# Shaping a nanobody against holo-[acyl-carrier-protein] synthase

The starting design is a 120-residue nanobody that sits against strands and a neighbouring helix of bacterial holo-[acyl-carrier-protein] synthase. All structures and binding effects here are computed and would need experimental confirmation.

Target: MIIGIGNDIFEVTRMKRELERDGESLKRQLFTPREIVYCESKRYPERHFAARFAAKEALLKALSTGLTTEMSWHEVEIQNKQNGQPFFMLSGKILETANRLGANKLFLSLSHTEEWASANVILES

Starting nanobody: QVQLVETGGGLVQAGGSLRLSCAASGNISNIVRMGWFRQAPGKQRELVAAISSDGSTDYADSVKGRFTISRDNTKGSVYLQMNSLKPEDTAVYYCAALVPEAGSAARYYWGRGTQVTVSS

The two are predicted to dock like this:
């Protein structure tokens, strides 16, 4: 049973600008160390950062919540299977929220171009 | 599919110790994280401890220093050593495993739970 859906689109050039302006502080706020290592290993890191941020926003929309003061962006981590397919690893209050809603299966699909990153999330019981 | 079976629960006096075990069976090579959650009557299920395939661990603040999570890398088993138990640790303890799956998905699998009761 589908219990939530979320979508987000994020401009890659905006991500690049924000990270260049105050990159280390903002980067560490939004992304885990593992995510940073992954994205920086890519030819165009800003595209992968933008996609991960879009994924985190899409997840919050699917959960019908915003980022509350009890939550951290690090509670949502995007990792990749060996075949490159992304998936969520949740922790903290965000995982607790997903459990309360009965979201046992999380779908994540990412795409990006030079200009845009997109994420789609489906939550299923 | 992954099946999880918890053992080691029971009744123990405050200050005592218990060791919970969780045996995973099925397609266990794809498990990327295992952990323990607990649910006391009338409360929400909360994370107690988790361990990822890279060895990193998470603990709830309420159990830090008293509980230790460990895993057998070859068997897909996870253990929770619970020391200095308090009455507020009384709950059903659930084993959980996170498995990436086909179709752009990842799924949490849950055990049936094991009761831990800490008496004064």
């Amino acid at each position: 049973m589908i219990i939530g859906i979320g979508n987000d689109i994020f401009e890659v050039t905006r991500m690049k600008r924000e990270l260049e302006r105050d990159g280390e502080s903002l980067k560490r706020q939004l992304f885990t160390p593992r995510e940073i290592v992954y994205c920086e290993s890519k030819r165009y890191p800003e595209r992968h950062f933008a996609a991960r941020f879009a994924a985190k926003e899409a997840l919050l929309k699917a959960l019908s919540t915003g980022l509350t003061t009890e939550m951290s962006w690090h509670e949502v981590e995007i990792q990749n299977k060996q075949n490159g397919q992304p998936f969520f690893m949740l922790s903290g209050k965000i995982l607790e929220t997903a459990n309360r809603l009965g979201a046992n299966k999380l779908f994540l699909s990412l795409s990006h171009t030079e200009e845009w990153a997109s994420a789609n999330v489906i939550l299923e019981s | 599919q992954v099946q999880l079976v918890e053992t080691g629960g029971g009744l123990v006096q405050a200050g005592g110790s218990l060791r919970l075990s969780c045996a995973a069976s099925g397609n266990i090579s794809n498990i990327v994280r295992m952990g323990w959650f607990r649910q006391a009557p009338g409360k929400q299920r909360e994370l107690v401890a988790a361990i990822s395939s890279d060895g990193s661990t998470d603990y709830a603040d309420s159990v830090k220093g008293r509980f230790t999570i460990s895993r057998d890398n070859t068997k897909g088993s996870v253990y929770l050593q619970m020391n200095s138990l308090k009455p507020e640790d009384t709950a059903v303890y659930y084993c959980a495993a996170l498995v990436p799956e086909a179709g752009s998905a990842a799924r949490y699998y849950w055990g049936r739970g094991t009761q831990v009761t800490v008496s004064s």

Numbering runs sequentially along each chain, without an antibody scheme.

The binder's CDR3 loop pairs with a target strand: the backbones of Ser104, Ala106 and Tyr108 hydrogen-bond to those of target Leu108, Leu106 and Asn104, respectively. CDR1 rests on target Phe87 and Met89, while the framework meets the helix at target Leu95, Asn99 and Arg100. Salt bridges join binder Asp54 to target Arg34 and binder Glu101 to target Lys105.

## 1. Ala102Val, Gly103Ser, Ser104Asn and Ala105Gly

In CDR3, Ala102 and Gly103 only graze the target, Ser104 hydrogen-bonds to target Gln85, and Ala105 lies against target Lys105 and Phe107. Compared with the start, the mutated binder shows a large loss of predicted affinity. It cannot be placed reliably on the target. The loop's shape may be disturbed, but no single mutation can be blamed.

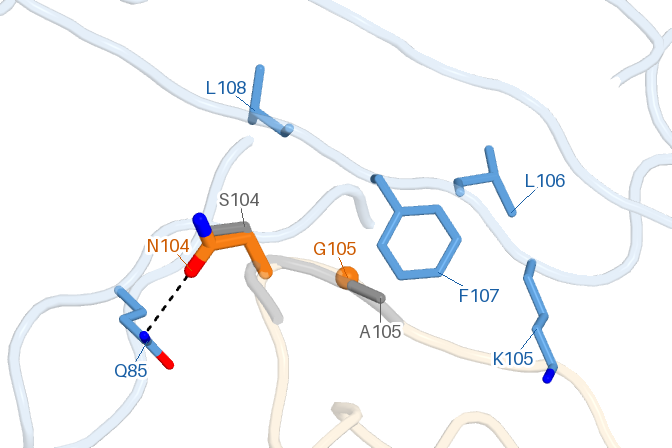
Ser104Asn and Ala105Gly beside target Gln85, Lys105 and Phe107, with old side chains gray, new ones orange and target residues blue. Only one of the repeated predictions is pictured each time, with dashes for its possible hydrogen bonds; the text counts only contacts that most of the models share.

## 2. Val32Ile, Arg33Ala, Pro100His and Ala105Phe

Binder Val32, Arg33 and Pro100 together cover target Lys81, Phe87 and Met89, while Ala105 meets target Lys105 and Phe107. The computed outcome for binding is a large loss. No dependable complex emerges. Crowding by the larger side chains is plausible, though their effects cannot be separated.

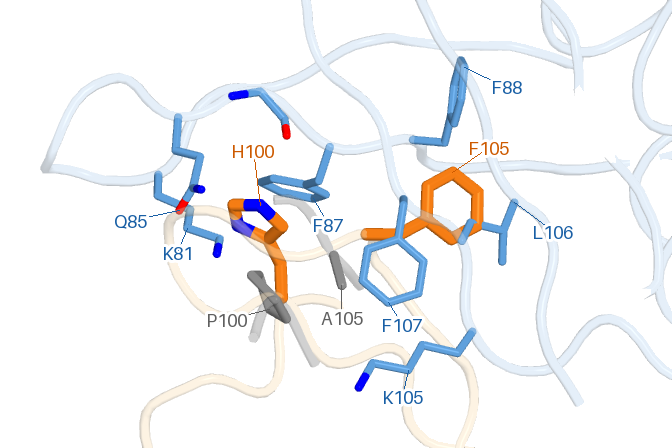
Ala105Phe and Pro100His, overlaid on the earlier pose, near target Lys81, Phe87 and Phe107.

## 3. Ser56Glu

Ser56, in CDR2, just reaches target Arg34. Ser56Glu is predicted to benefit binding, and it is carried forward. The longer, negatively charged side chain forms a salt bridge with that arginine, which probably explains the gain. Elsewhere, binder Tyr108 gains a hydrogen bond to the backbone of target Leu90, and binder Ser104 loses its bond to target Gln85.

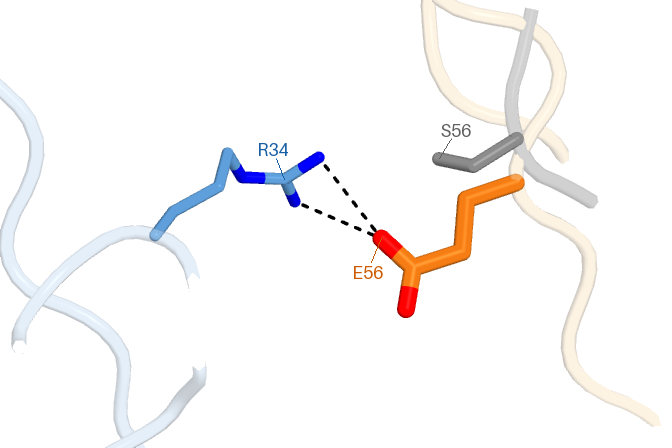
Ser56Glu beside target Arg34.

## 4. Ala106Trp

Ala106, midway along the paired stretch of CDR3, touches target Phe87 and bonds to the backbone of target Leu106. The variant is a far worse predicted binder than the best design so far. Its position is uncertain, but a bulky indole probably cannot fit where the backbones approach so closely.

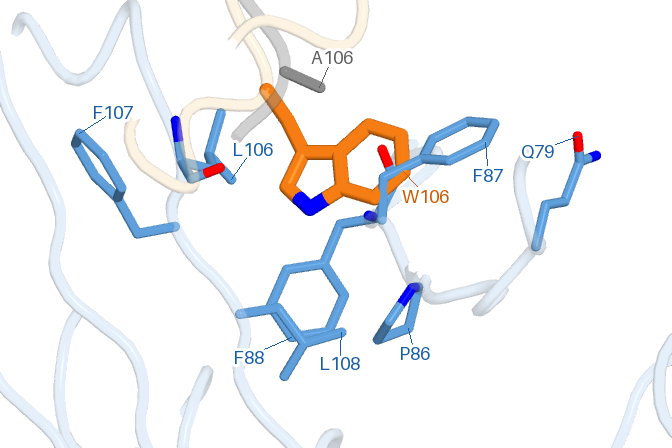
Ala106Trp, overlaid on the earlier pose, near target Phe87, Phe88 and Leu106.

## 5. Arg107Glu

Arg107, in CDR3, lies against target Lys105 although both are positive. Relative to the best design so far, Arg107Glu shows a large drop in computed affinity. Glutamate still touches the lysine, and binder Arg33 gains a bond to the backbone of target Leu90. However, binder Glu101 loses its salt bridge, and binder Leu47 its backbone bond to target Glu96. An apparently attractive charge swap may thus unsettle other contacts.

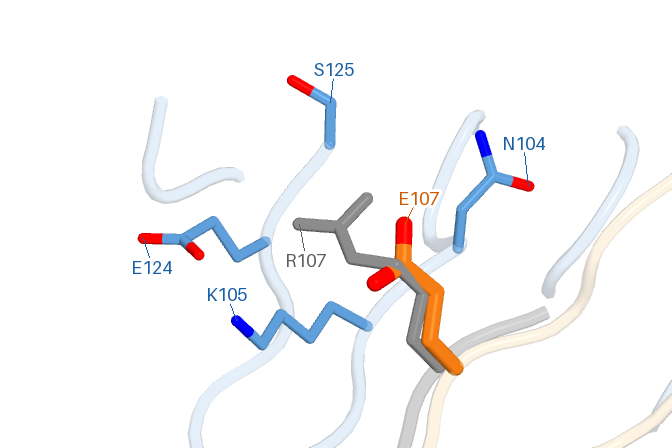
Arg107Glu near target Asn104, Lys105 and Glu124.

## 6. Tyr108Phe

Tyr108, in CDR3, rests on target Leu95 and Leu106 and hydrogen-bonds to the backbone of target Leu90. The modelled outcome of Tyr108Phe is a large loss of binding. The variant has no reliable placement, suggesting that the hydroxyl helps anchor this version of the binder.

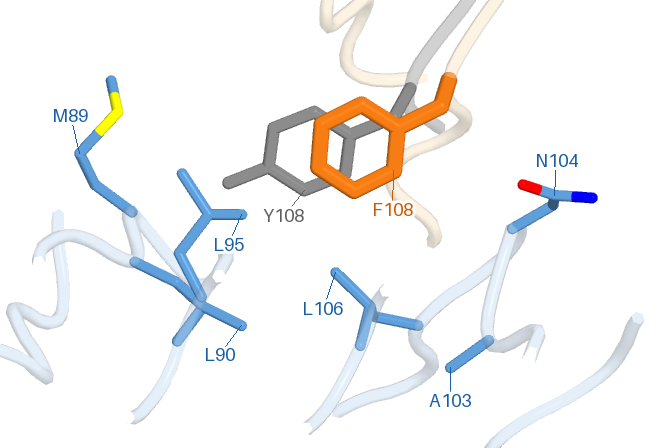
Tyr108Phe among target Leu90, Leu95 and Leu106.

## 7. Ser52Phe, Leu98Phe, Pro100Ala and Glu101Asp

Ser52, in CDR2, brushes target Arg34 and Met89. In CDR3, Leu98 meets target Met89, Pro100 meets target Lys81 and Phe87, and Glu101 pairs with target Lys105. Together, the mutations are predicted to be very detrimental to binding. With no trustworthy complex to inspect, the cause remains unresolved.

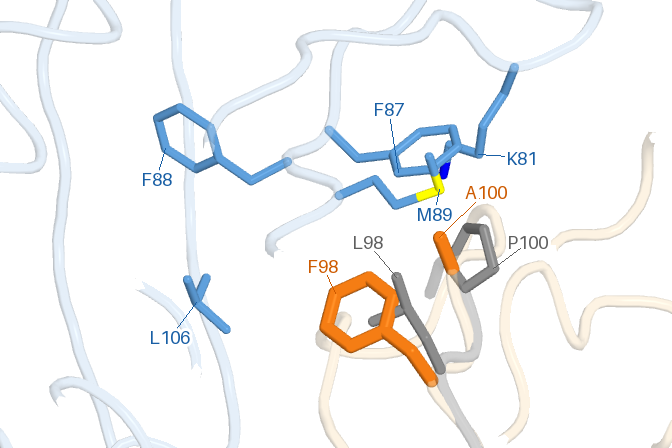
Leu98Phe and Pro100Ala, overlaid on the earlier pose, near target Lys81, Phe87 and Met89.

## 8. Arg33Gln

Arg33, in CDR1, leans on target Met89. The Arg33Gln variant is a far better predicted binder than the best design so far, so Gln33 is kept alongside Glu56. Glutamine retains the methionine contact and hydrogen-bonds to the backbone of target Leu90. Binder Phe37, Leu47 and Ser52 also gain contacts with target Asn99, Gly92 and Met89, respectively. The shorter, neutral amide probably lets the surfaces settle closer.

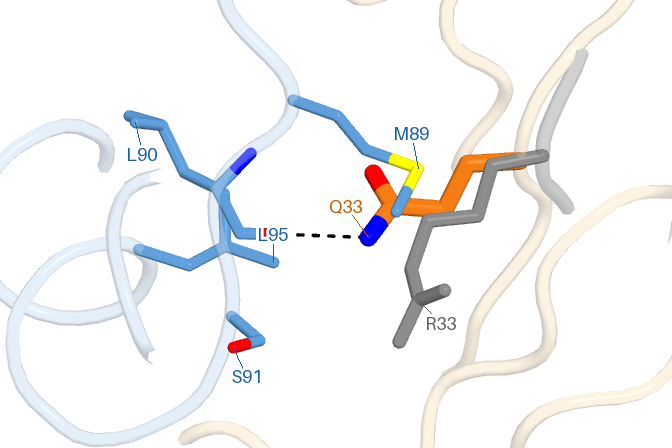
Arg33Gln beside target Met89, Leu90 and Ser91.

## 9. Tyr108Phe with Gln33 present

Binder Tyr108 still bonds to target Leu90 and touches target Leu95 and Leu106. Compared with the best design so far, Tyr108Phe shows a loss of predicted affinity. This time the complex is defined, with the ring against target Leu95 and Asn104. It no longer reaches target Leu90 or Leu106, and binder Glu101 loses its salt bridge, which together may explain the decline.

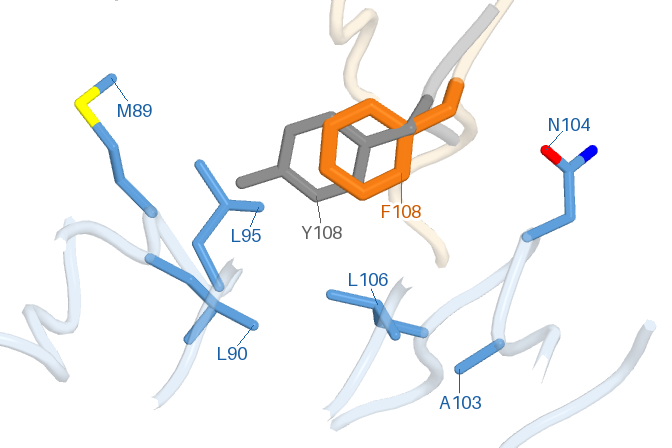
Tyr108Phe near target Leu90, Leu95 and Asn104.

## 10. Ser104Pro

Ser104, in CDR3, bonds through its backbone to target Leu108. The computed outcome of Ser104Pro is essentially no change in binding, and serine stays for now. Proline preserves the bond and adds contact with target Phe107. Since proline has no backbone NH, this position presumably bonds through its carbonyl.

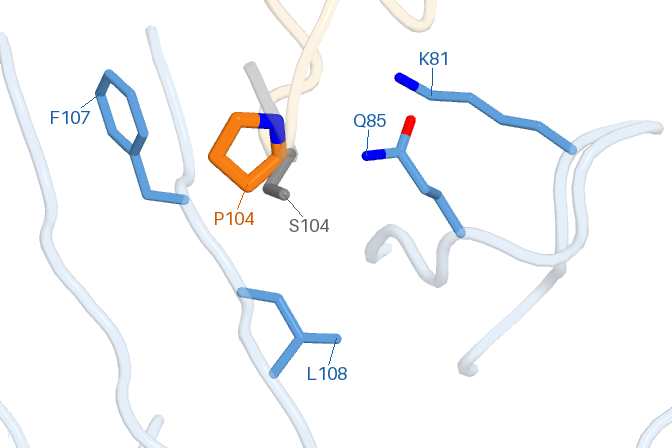
Ser104Pro beside target Phe107 and Leu108.

## 11. Arg107Tyr

Binder Arg107 still sits against the like-charged target Lys105. Arg107Tyr is predicted to be strongly detrimental to binding. Tyrosine keeps the contact, but the salt bridge from binder Glu101 disappears, as it does with Arg107Glu. Arginine may help hold Glu101 in position.

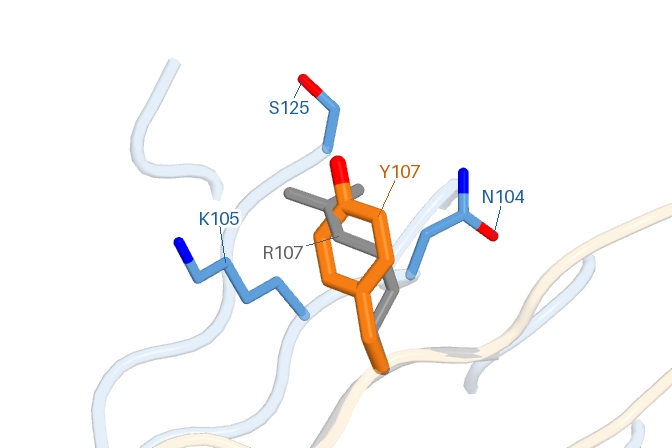
Arg107Tyr near target Asn104 and Lys105.

## 12. Leu98Tyr, Pro100Leu, Ser104Pro and Tyr108Phe

In CDR3, Leu98 touches target Met89, Pro100 touches target Lys81 and Phe87, and Ser104 and Tyr108 form the ends of the paired stretch. The variant is a better predicted binder than the best design so far, and all four mutations are carried forward.

Tyr98 lies against target Phe88 and hydrogen-bonds to its backbone. Leu100 keeps proline's partners, while Pro104 and Phe108 preserve the strand pairing. Binder Arg45 and Ala105 gain backbone bonds to target Arg100 and Lys81, respectively, though some packing on target Phe87 is lost. Tyr108Phe alone is unfavorable and Ser104Pro neutral, so the gain may come from Tyr98, Leu100 or the combination.

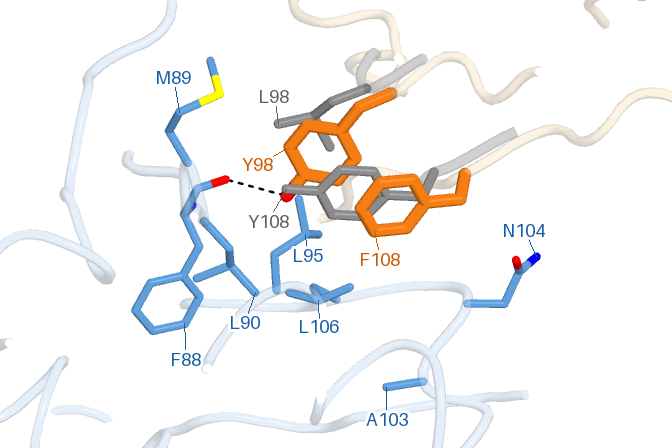
Tyr108Phe and Leu98Tyr among target Phe88, Met89, Leu95 and Leu106.

## 13. Tyr98Trp, Glu101Gln, Ala102Tyr and Gly103Ser

Binder Tyr98 bonds to target Phe88, and Glu101 pairs with target Lys105. The backbones of Glu101 and Gly103 bond to target Lys81, which Ala102 only skims. Against the best design so far, this variant shows a steep fall in modelled affinity. Trp98 keeps its hydrogen bond, but binder residues 101 to 103 have no stable target contact, and Pro104 loses its bond to target Leu108. The loop tip seems to peel away, though the responsible mutation is unclear.

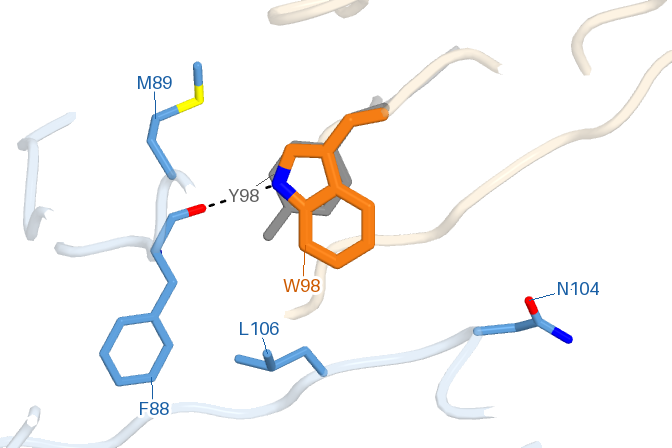
Tyr98Trp near target Phe88 and Leu106.

## 14. Asp54Glu, Asp58Glu, Leu100Tyr and Arg107Gly

In CDR2, Asp54 pairs with target Arg34, and Asp58 touches target Ser91 and bonds to the backbone of target Gly92. Binder Leu100 meets target Lys81 and Phe87, and Arg107 meets target Lys105. The predicted outcome is a large loss of binding. No convincing complex forms. Removing Arg107 may contribute, given its earlier substitutions, but that effect is not isolated.

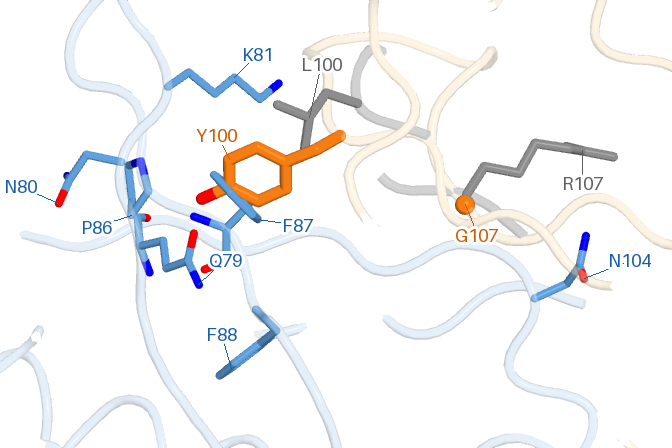
Leu100Tyr and Arg107Gly, overlaid on the earlier pose, near target Lys81, Phe87 and Asn104.

## 15. Leu100Phe

Leu100, in CDR3, rests against target Lys81 and Phe87. Leu100Phe is predicted to be highly detrimental to binding. Phenylalanine touches the same residues, so the contacts do not explain the loss.

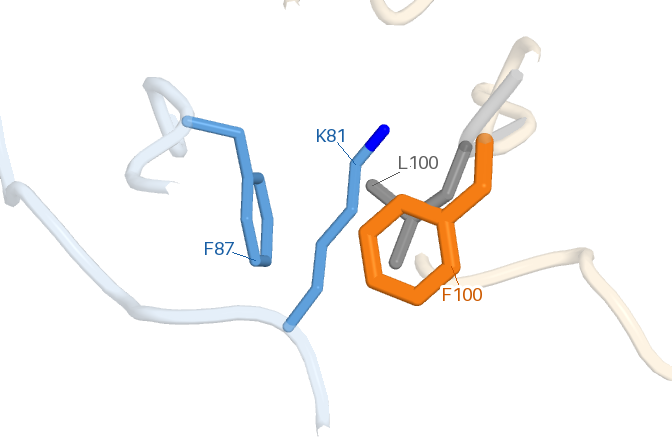
Leu100Phe beside target Lys81 and Phe87.

## The resulting nanobody and what the target favors

The best design overall is design 12, carrying Arg33Gln, Ser56Glu, Leu98Tyr, Pro100Leu, Ser104Pro and Tyr108Phe. Its interface is confidently modelled, and it is predicted to bind far better than the start.

Final nanobody: QVQLVETGGGLVQAGGSLRLSCAASGNISNIVQMGWFRQAPGKQRELVAAISSDGETDYADSVKGRFTISRDNTKGSVYLQMNSLKPEDTAVYYCAAYVLEAGPAARFYWGRGTQVTVSS

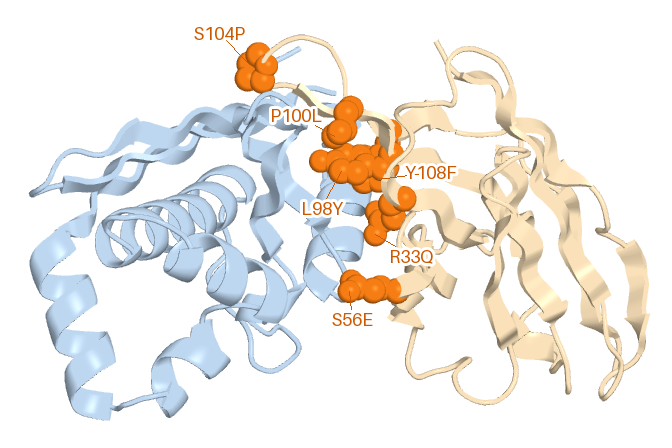
The whole final complex, with the target pale blue, the binder pale orange and side chains that differ from the start as orange spheres.

The predictions favor a CDR3 whose positions 104, 106 and 108 pair with the backbone of the target strand. Binder position 104 accepts serine or proline, and 106 favors small alanine over tryptophan. An aromatic ring at 108 covers target Leu95, with tyrosine preferred unless the accompanying CDR3 mutations are present.

Around this core, the clearest predicted gains come from a neutral amide at binder position 33, reaching the backbone of target Leu90, and an acid at 56, joining Asp54 at target Arg34. Tyrosine at 98 and leucine at 100 are favored as part of a combination.

The predictions also favor keeping binder Glu101 and Arg107 beside target Lys105, despite the arginine's like charge. They argue against phenylalanine at 100 and against changing several loop-tip residues between 101 and 105 at once.